# Designing a minibinder against a Eubacteriales methyltransferase

Our target was a methyltransferase from Eubacteriales, or possibly one domain of it. The site combined an exposed strand edge with a neighbouring helix, whose hydrophobic face was bordered by charged residues.

Here is the target sequence: MDKVLVEIQVPAINEVYDAFIPVDVQLGQVTELVGRLVEKLSDGNFRFSNTTVLCNAETGNIYDINIVVEELKIKNGSRFILI

And here is the starting binder, of 73 residues: MTVQEALEKLLDSFDEAEKEYKKVLKEFMKETENMSDDEAFDKAVEKAKNGRKYQPLYTFILMIIEMLEEEEQ

The two are predicted to dock like this:
Amino acid sequence: MDKVLVEIQVPAINEVYDAFIPVDVQLGQVTELVGRLVEKLSDGNFRFSNTTVLCNAETGNIYDINIVVEELKIKNGSRFILI
Amino acid sequence: MTVQEALEKLLDSFDEAEKEYKKVLKEFMKETENMSDDEAFDKAVEKAKNGRKYQPLYTFILMIIEMLEEEEQ
Repeated sequence: MDKVLVEIQVPAINEVYDAFIPVDVQLGQVTELVGRLVEKLSDGNFRFSNTTVLCNAETGNIYDINIVVEELKIKNGSRFILI
Repeated sequence: MTVQEALEKLLDSFDEAEKEYKKVLKEFMKETENMSDDEAFDKAVEKAKNGRKYQPLYTFILMIIEMLEEEEQ
């Protein structure tokens, strides 16, 4: 399974996580997986919800949930913000 | 699919340039080989919290397990 190494910034709790993200998955599913993961790792200080979004940390753009990660052609070390 | 079977599939996703992660994954597989799936999952959460050095490996394990559980639904 191909993967990309990313940084997940979670400003609401002032935390940063490193993660491998599978590239053959849609961004909507990635957002859900990352959100639930961060909720678990933060002991519930971050709460995943239907308003949770994943943004590009450099541009602030919210990703289209229907895009597959591989289509973004992102590189290892790319940074995202989870809100 | 069991957690051990999922970990074996993950092992194949790391190449020679990632051999440090591969080594740590093999160690995790041995550490968890006699655990239930729930116990192994909780161990991966524990490892992911313990520092950022191998956090990408453990977050990947947790995501893959969750994805496989959803596919079985």

The binder's fourth helix lay across target Asp18, Ala19 and Phe20 and reached Leu33 and Leu37 on the target helix. Its third helix met target Lys40 and Leu41, while its N-terminal portion touched target Met1, Lys3 and Phe20.

Nothing was measured here: structures and outcomes alike were computed. Each candidate carried a substitution in the best binder so far, which I will call the parent.

1. We began with p.Arg52Ala, and the predicted effect was neutral for binding. From a binder loop, the arginine had touched target Val16 and formed a salt bridge with target Asp18. Alanine made no lasting contact, which suggested that those interactions were dispensable in this setting. The parent stayed.

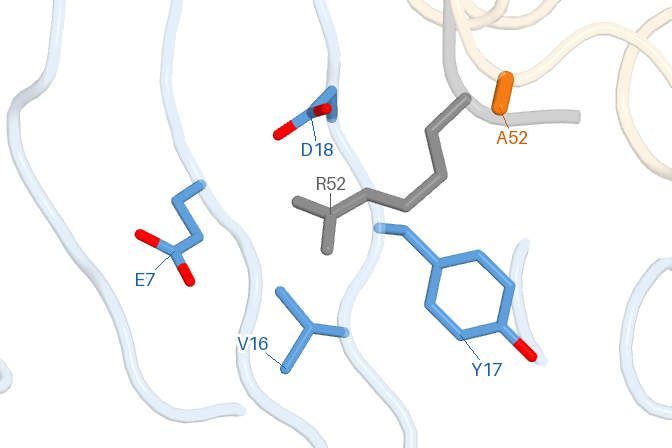
Binder p.Arg52Ala, with the old side chain gray, the new one orange, and target Glu7, Val16, Tyr17 and Asp18 blue. The close-ups each come from a single predicted structure, whose polar contacts are dashed; only those that persist from model to model count as bonds in the text.

2. In the model, p.Arg52Phe appeared to leave the binder no better or worse at binding. The ring also gave up arginine's contacts and found no stable partner, although binder Met63 reached target Leu37. Arginine was retained.

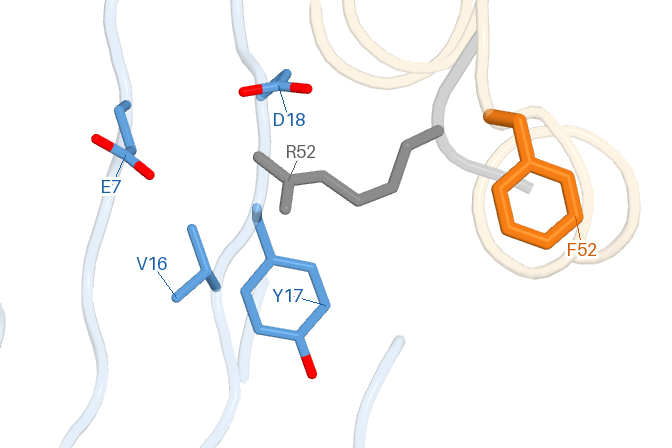
Binder p.Arg52Phe beside target Glu7, Val16, Tyr17 and Asp18.

3. After p.Lys49Glu, predicted binding moved neither up nor down. The lysine, in the third helix, had rested against target Leu41 and paired with target Asp43; glutamate put a like charge beside that aspartate. New contacts elsewhere may have compensated, or the pair may have mattered little. The parent was unchanged.

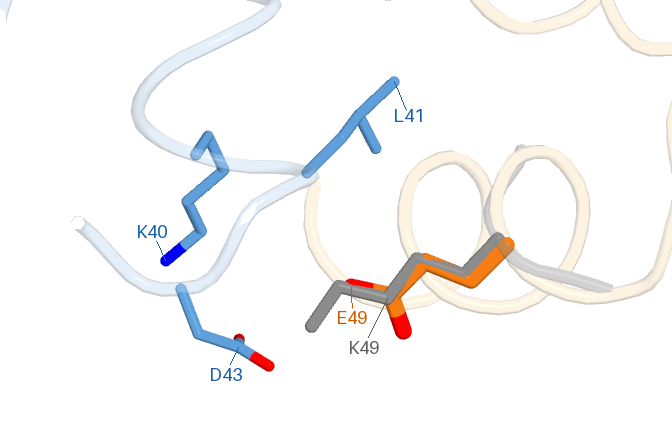
Binder p.Lys49Glu beside target Lys40, Leu41 and Asp43.

4. Next came p.Leu57Tyr, and the predicted effect was unfavorable for binding. This fourth-helix leucine had only grazed target Phe20. Tyrosine pressed against it, but binder Phe14 lost its hold on target Lys3 and Phe20, so the larger ring may have displaced a useful neighbour. Leucine stayed.

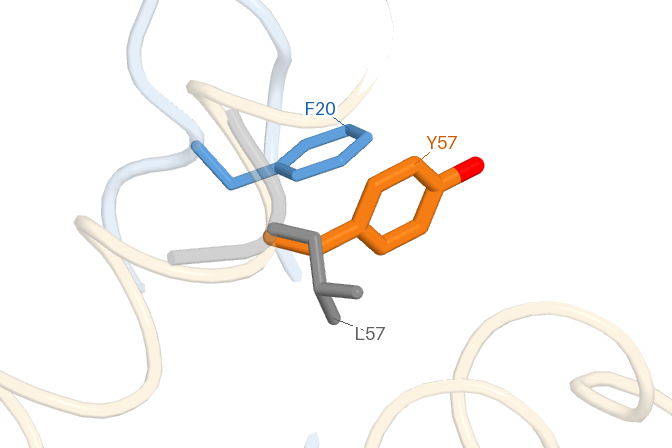
Binder p.Leu57Tyr beside target Phe20.

5. As modelled, p.Val45Leu left the binder better at binding the target. From the third helix, valine had reached only target Lys40, whereas leucine also met target Leu41, taking over a contact from binder Ala48. Other contacts shifted too, but the longer side chain plausibly covered this nonpolar patch better. This candidate became the parent.

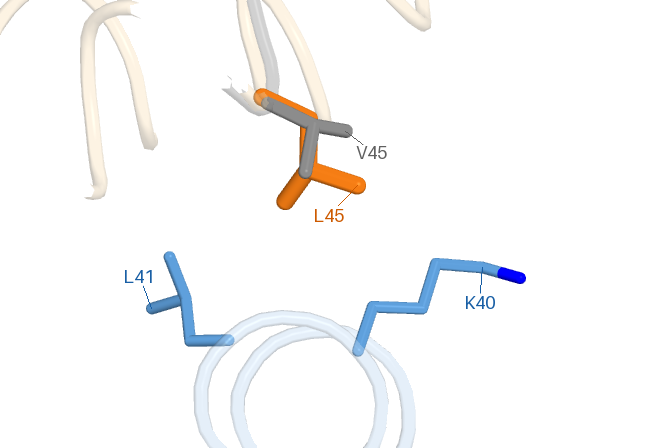
Binder p.Val45Leu beside target Lys40 and Leu41.

6. With p.Thr59Val, predicted binding moved upward from the parent. Threonine, in the fourth helix, had touched target Ala19 and Leu37. Valine kept only the former, but binder Phe41 and Met63 now met target Leu37, and binder Pro56 gained a backbone hydrogen bond with target Phe20. Exchanging a hydroxyl for a methyl probably suited these hydrophobic surroundings. The substitution was carried forward.

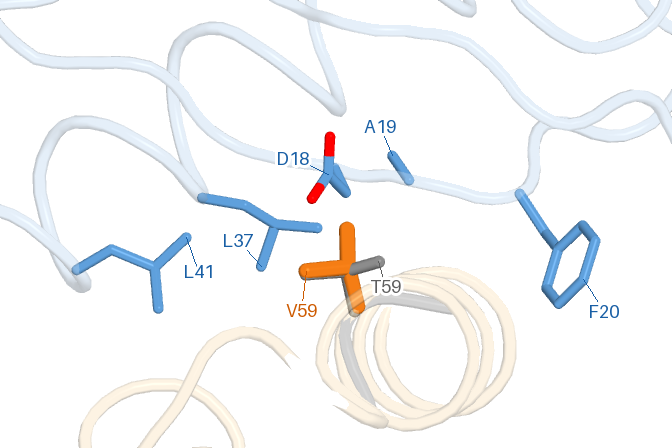
Binder p.Thr59Val beside target Asp18, Ala19, Phe20, Leu37 and Leu41.

7. For p.Pro56Gly, the computed effect was favorable for binding. Early in the fourth helix, proline had lain against target Leu5, Asp18, Ala19 and Phe20. Glycine shed that packing but kept the backbone hydrogen bond, and binder Arg52 gained a salt bridge with target Glu7. Removing the ring may have let the helix settle more comfortably against the strand. This became the new parent.

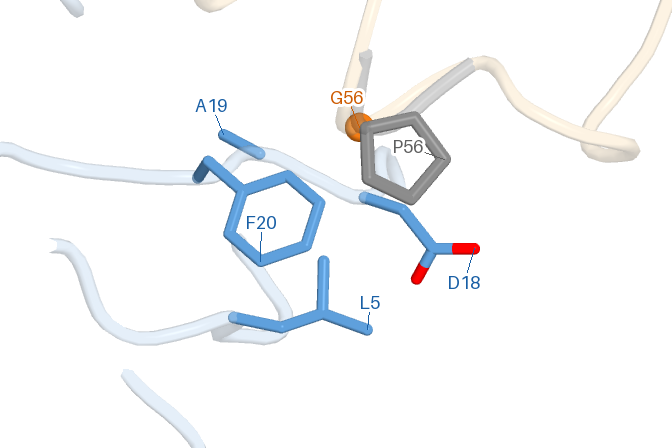
Binder p.Pro56Gly beside target Leu5, Asp18, Ala19 and Phe20.

8. In the model, p.Glu71Ala made the binder neither better nor worse at binding. Near the end of the fourth helix, neither side chain held a contact with the target, which probably explained the indifference. The substitution was not kept.

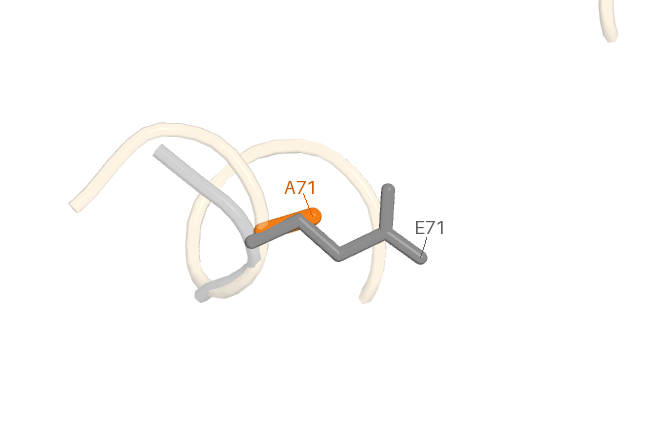
Binder p.Glu71Ala, with no target residue near enough to draw.

9. Following p.Leu11Ala, predicted binding stayed about level with the parent. This first-helix position did not engage the target before or after, and it apparently tolerated a smaller side chain. The parent stood.

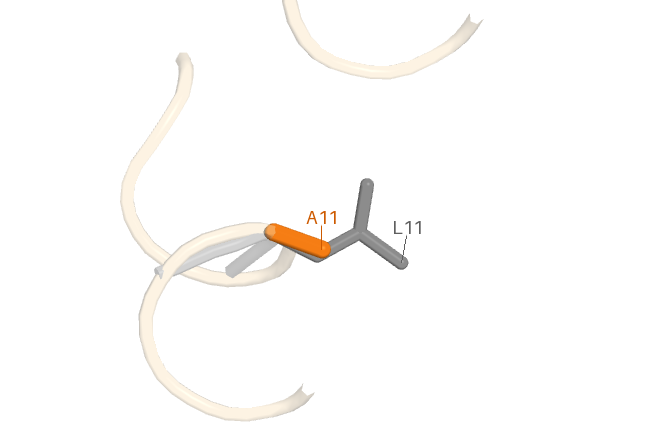
Binder p.Leu11Ala, with no target residue close enough to show.

10. Then came p.Leu45Phe, with a predicted effect that was neutral for binding. Phenylalanine covered target Lys40 and Leu41, as leucine had. Binder Glu66 gained a salt bridge with target Lys40, while binder Phe41 and Lys49 lost packing on that patch. The extra bulk seemed merely to trade contacts, and leucine remained.

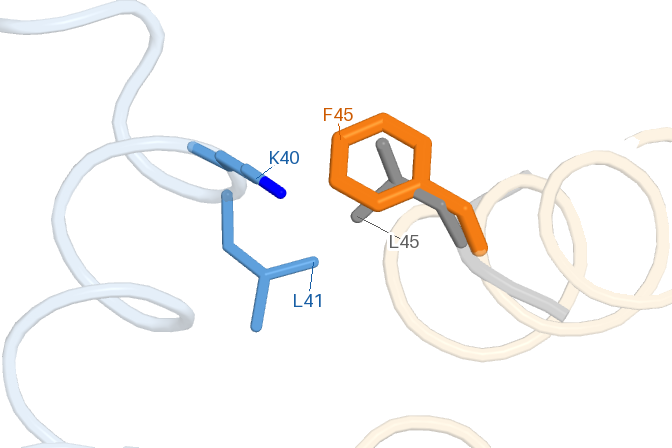
Binder p.Leu45Phe beside target Lys40 and Leu41.

11. As modelled, p.Phe41Asp left the binder far worse at binding. The third-helix ring had lain against target Leu37 and Lys40; aspartate instead formed a salt bridge with that lysine. An exposed charge pair was presumably poor compensation for uncovering hydrophobic surface, which includes lysine's long carbon chain. The candidate was dropped.

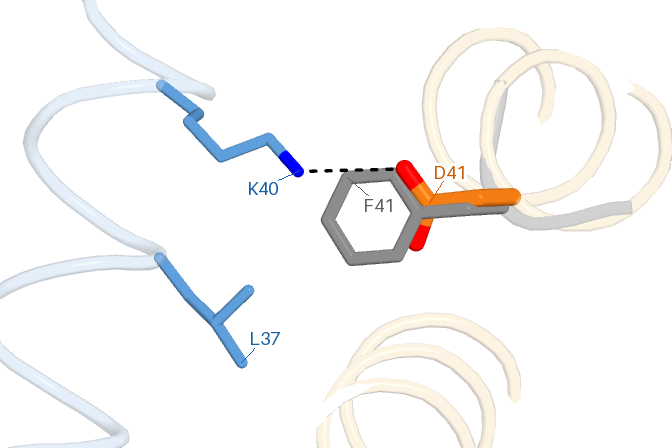
Binder p.Phe41Asp beside target Leu37 and Lys40.

12. After p.Gly56Asp, predicted binding moved downward. Aspartate restored the packing that proline had made and added a backbone hydrogen bond with target Asp18, but binder Arg52 lost target Glu7. Crowding the strand, or placing an acid near target Asp18, may have cost more than the new contacts returned. Glycine stayed.

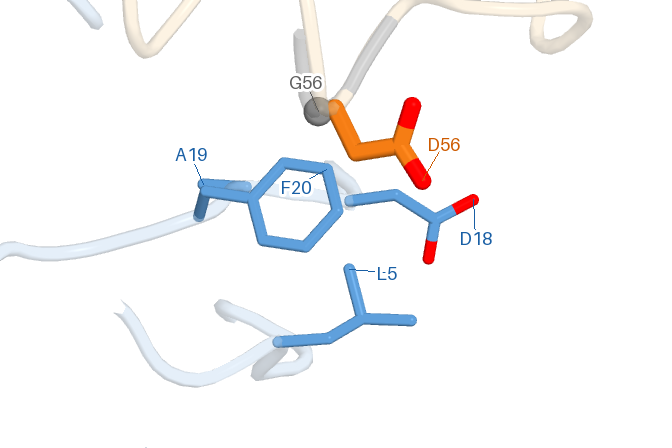
Binder p.Gly56Asp beside target Leu5, Asp18, Ala19 and Phe20.

13. For p.Leu57Ile, the predicted effect was unfavorable for binding. Both isomers only brushed target Phe20, and binder Ser13 lost its packing against target Met1. The contacts offered no clear explanation, and the parent was kept.

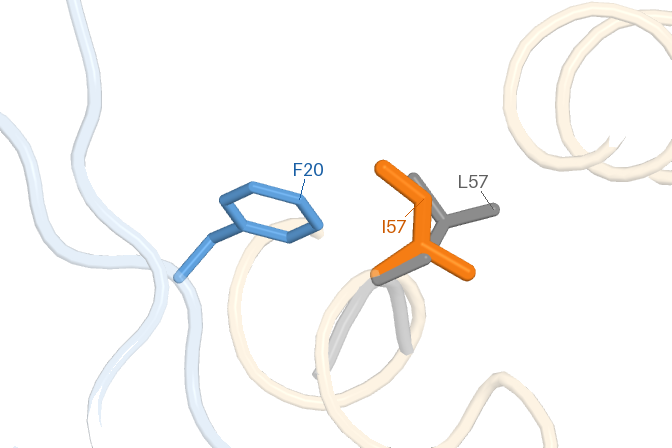
Binder p.Leu57Ile beside target Phe20.

14. In the model, p.Val59Pro appeared to make the binder much worse at binding. Proline kept valine's contact with target Ala19 and added target Leu37, but binder Phe41 lost that leucine and binder Ser13 lost target Met1. Lacking a backbone amide hydrogen, proline probably distorted the fourth helix. Valine was retained.

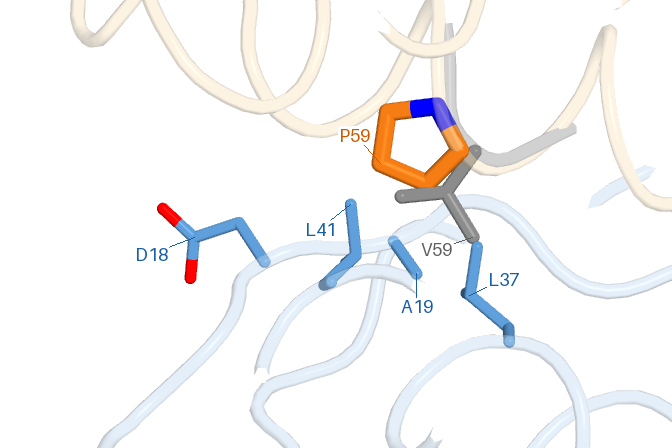
Binder p.Val59Pro beside target Asp18, Ala19, Leu37 and Leu41.

15. With p.Leu62Ile, computed binding fell below that of the parent. Either side chain reached target Leu37 from the fourth helix, but with isoleucine, binder Phe41 and Met63 lost that residue while binder Val59 gained it. Branching nearer the backbone may have unsettled this hydrophobic cluster. The substitution was set aside.

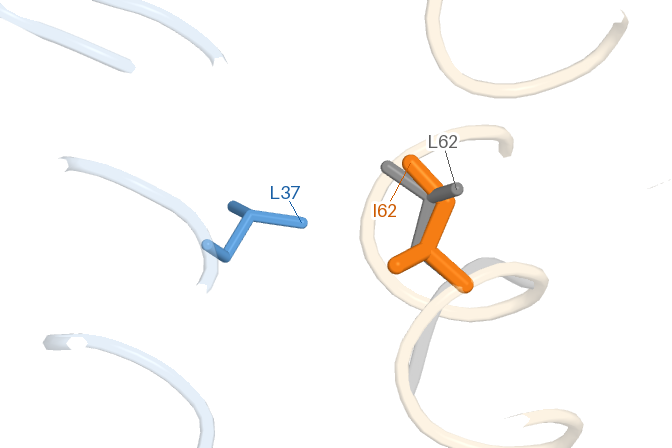
Binder p.Leu62Ile beside target Leu37.

16. For p.Tyr21Asn, the modelled effect was unfavorable for binding. Tyrosine, in the second helix, had leaned on target Phe20, which asparagine scarcely reached. The short polar side chain probably left that ring less well covered. Tyrosine stayed.

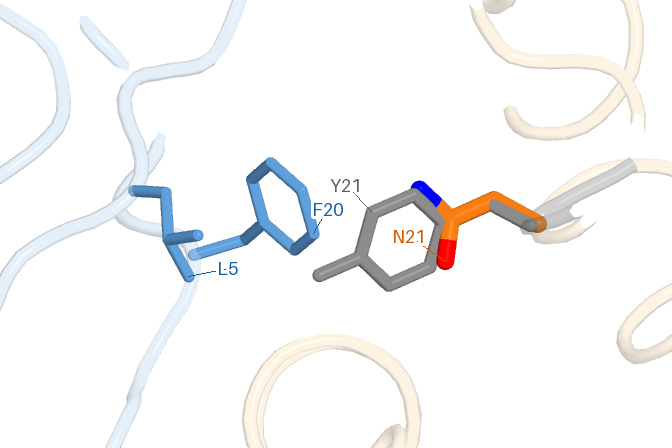
Binder p.Tyr21Asn beside target Leu5 and Phe20.

17. As modelled, p.Leu62Tyr left the binder far worse at binding. Tyrosine kept target Leu37 and extended to target Lys40, yet across the interface binder Leu10 lost target Lys3, and binder Ser13 lost hydrogen bonds to target Met1 and Lys3. The large ring may have acted as a wedge, tilting the binder. It was not carried forward.

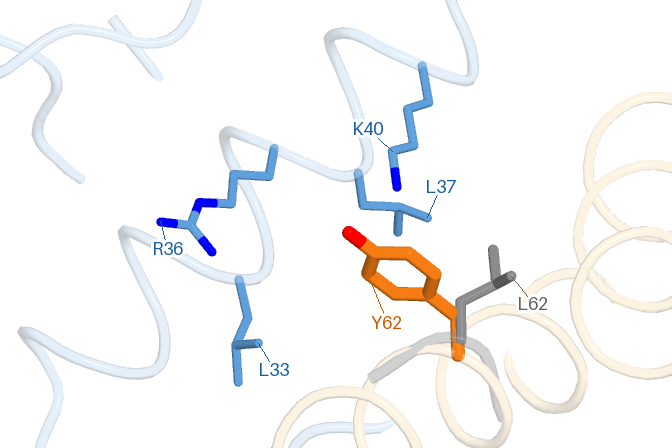
Binder p.Leu62Tyr beside target Leu33, Arg36, Leu37 and Lys40.

The best design was therefore candidate 7, p.Val45Leu + p.Pro56Gly + p.Thr59Val, which was predicted to bind far better than the start, with a confidently modelled interface.

Here is its sequence: MTVQEALEKLLDSFDEAEKEYKKVLKEFMKETENMSDDEAFDKALEKAKNGRKYQGLYVFILMIIEMLEEEEQ

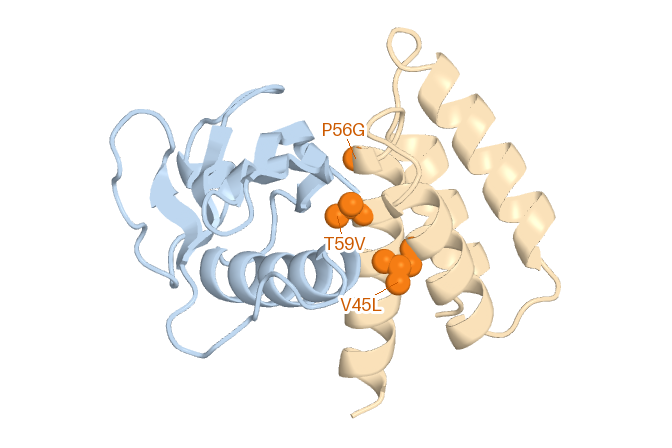
The final complex, with the target pale blue, the binder pale orange, and side chains that differ from the start as orange spheres.

So what did this target want? At its helix, the predictions favored well-fitted hydrophobic cover for target Leu37, Lys40 and Leu41: binder Phe41, Leu62, and leucine or phenylalanine at position 45. At its strand, they favored binder Gly56, hydrogen-bonded to the backbone of target Phe20, nonpolar binder Val59 against target Ala19, and aromatic binder Tyr21 against target Phe20. Binder Ser13, Phe14, Gln55, Phe60 and Met63 also lined the interface, and binder Glu66 and Glu70 paired with target Arg36, but none of these was varied.

The salt bridges from binder positions 49 and 52 appeared dispensable when tested in the starting design. The predictions argued against aspartate at binder position 41 or 56, asparagine at 21, proline at 59, and isoleucine or tyrosine in place of the leucines at 57 and 62. Above all, they favored side chains that fitted without displacing their neighbours, even over ones that touched more of the target.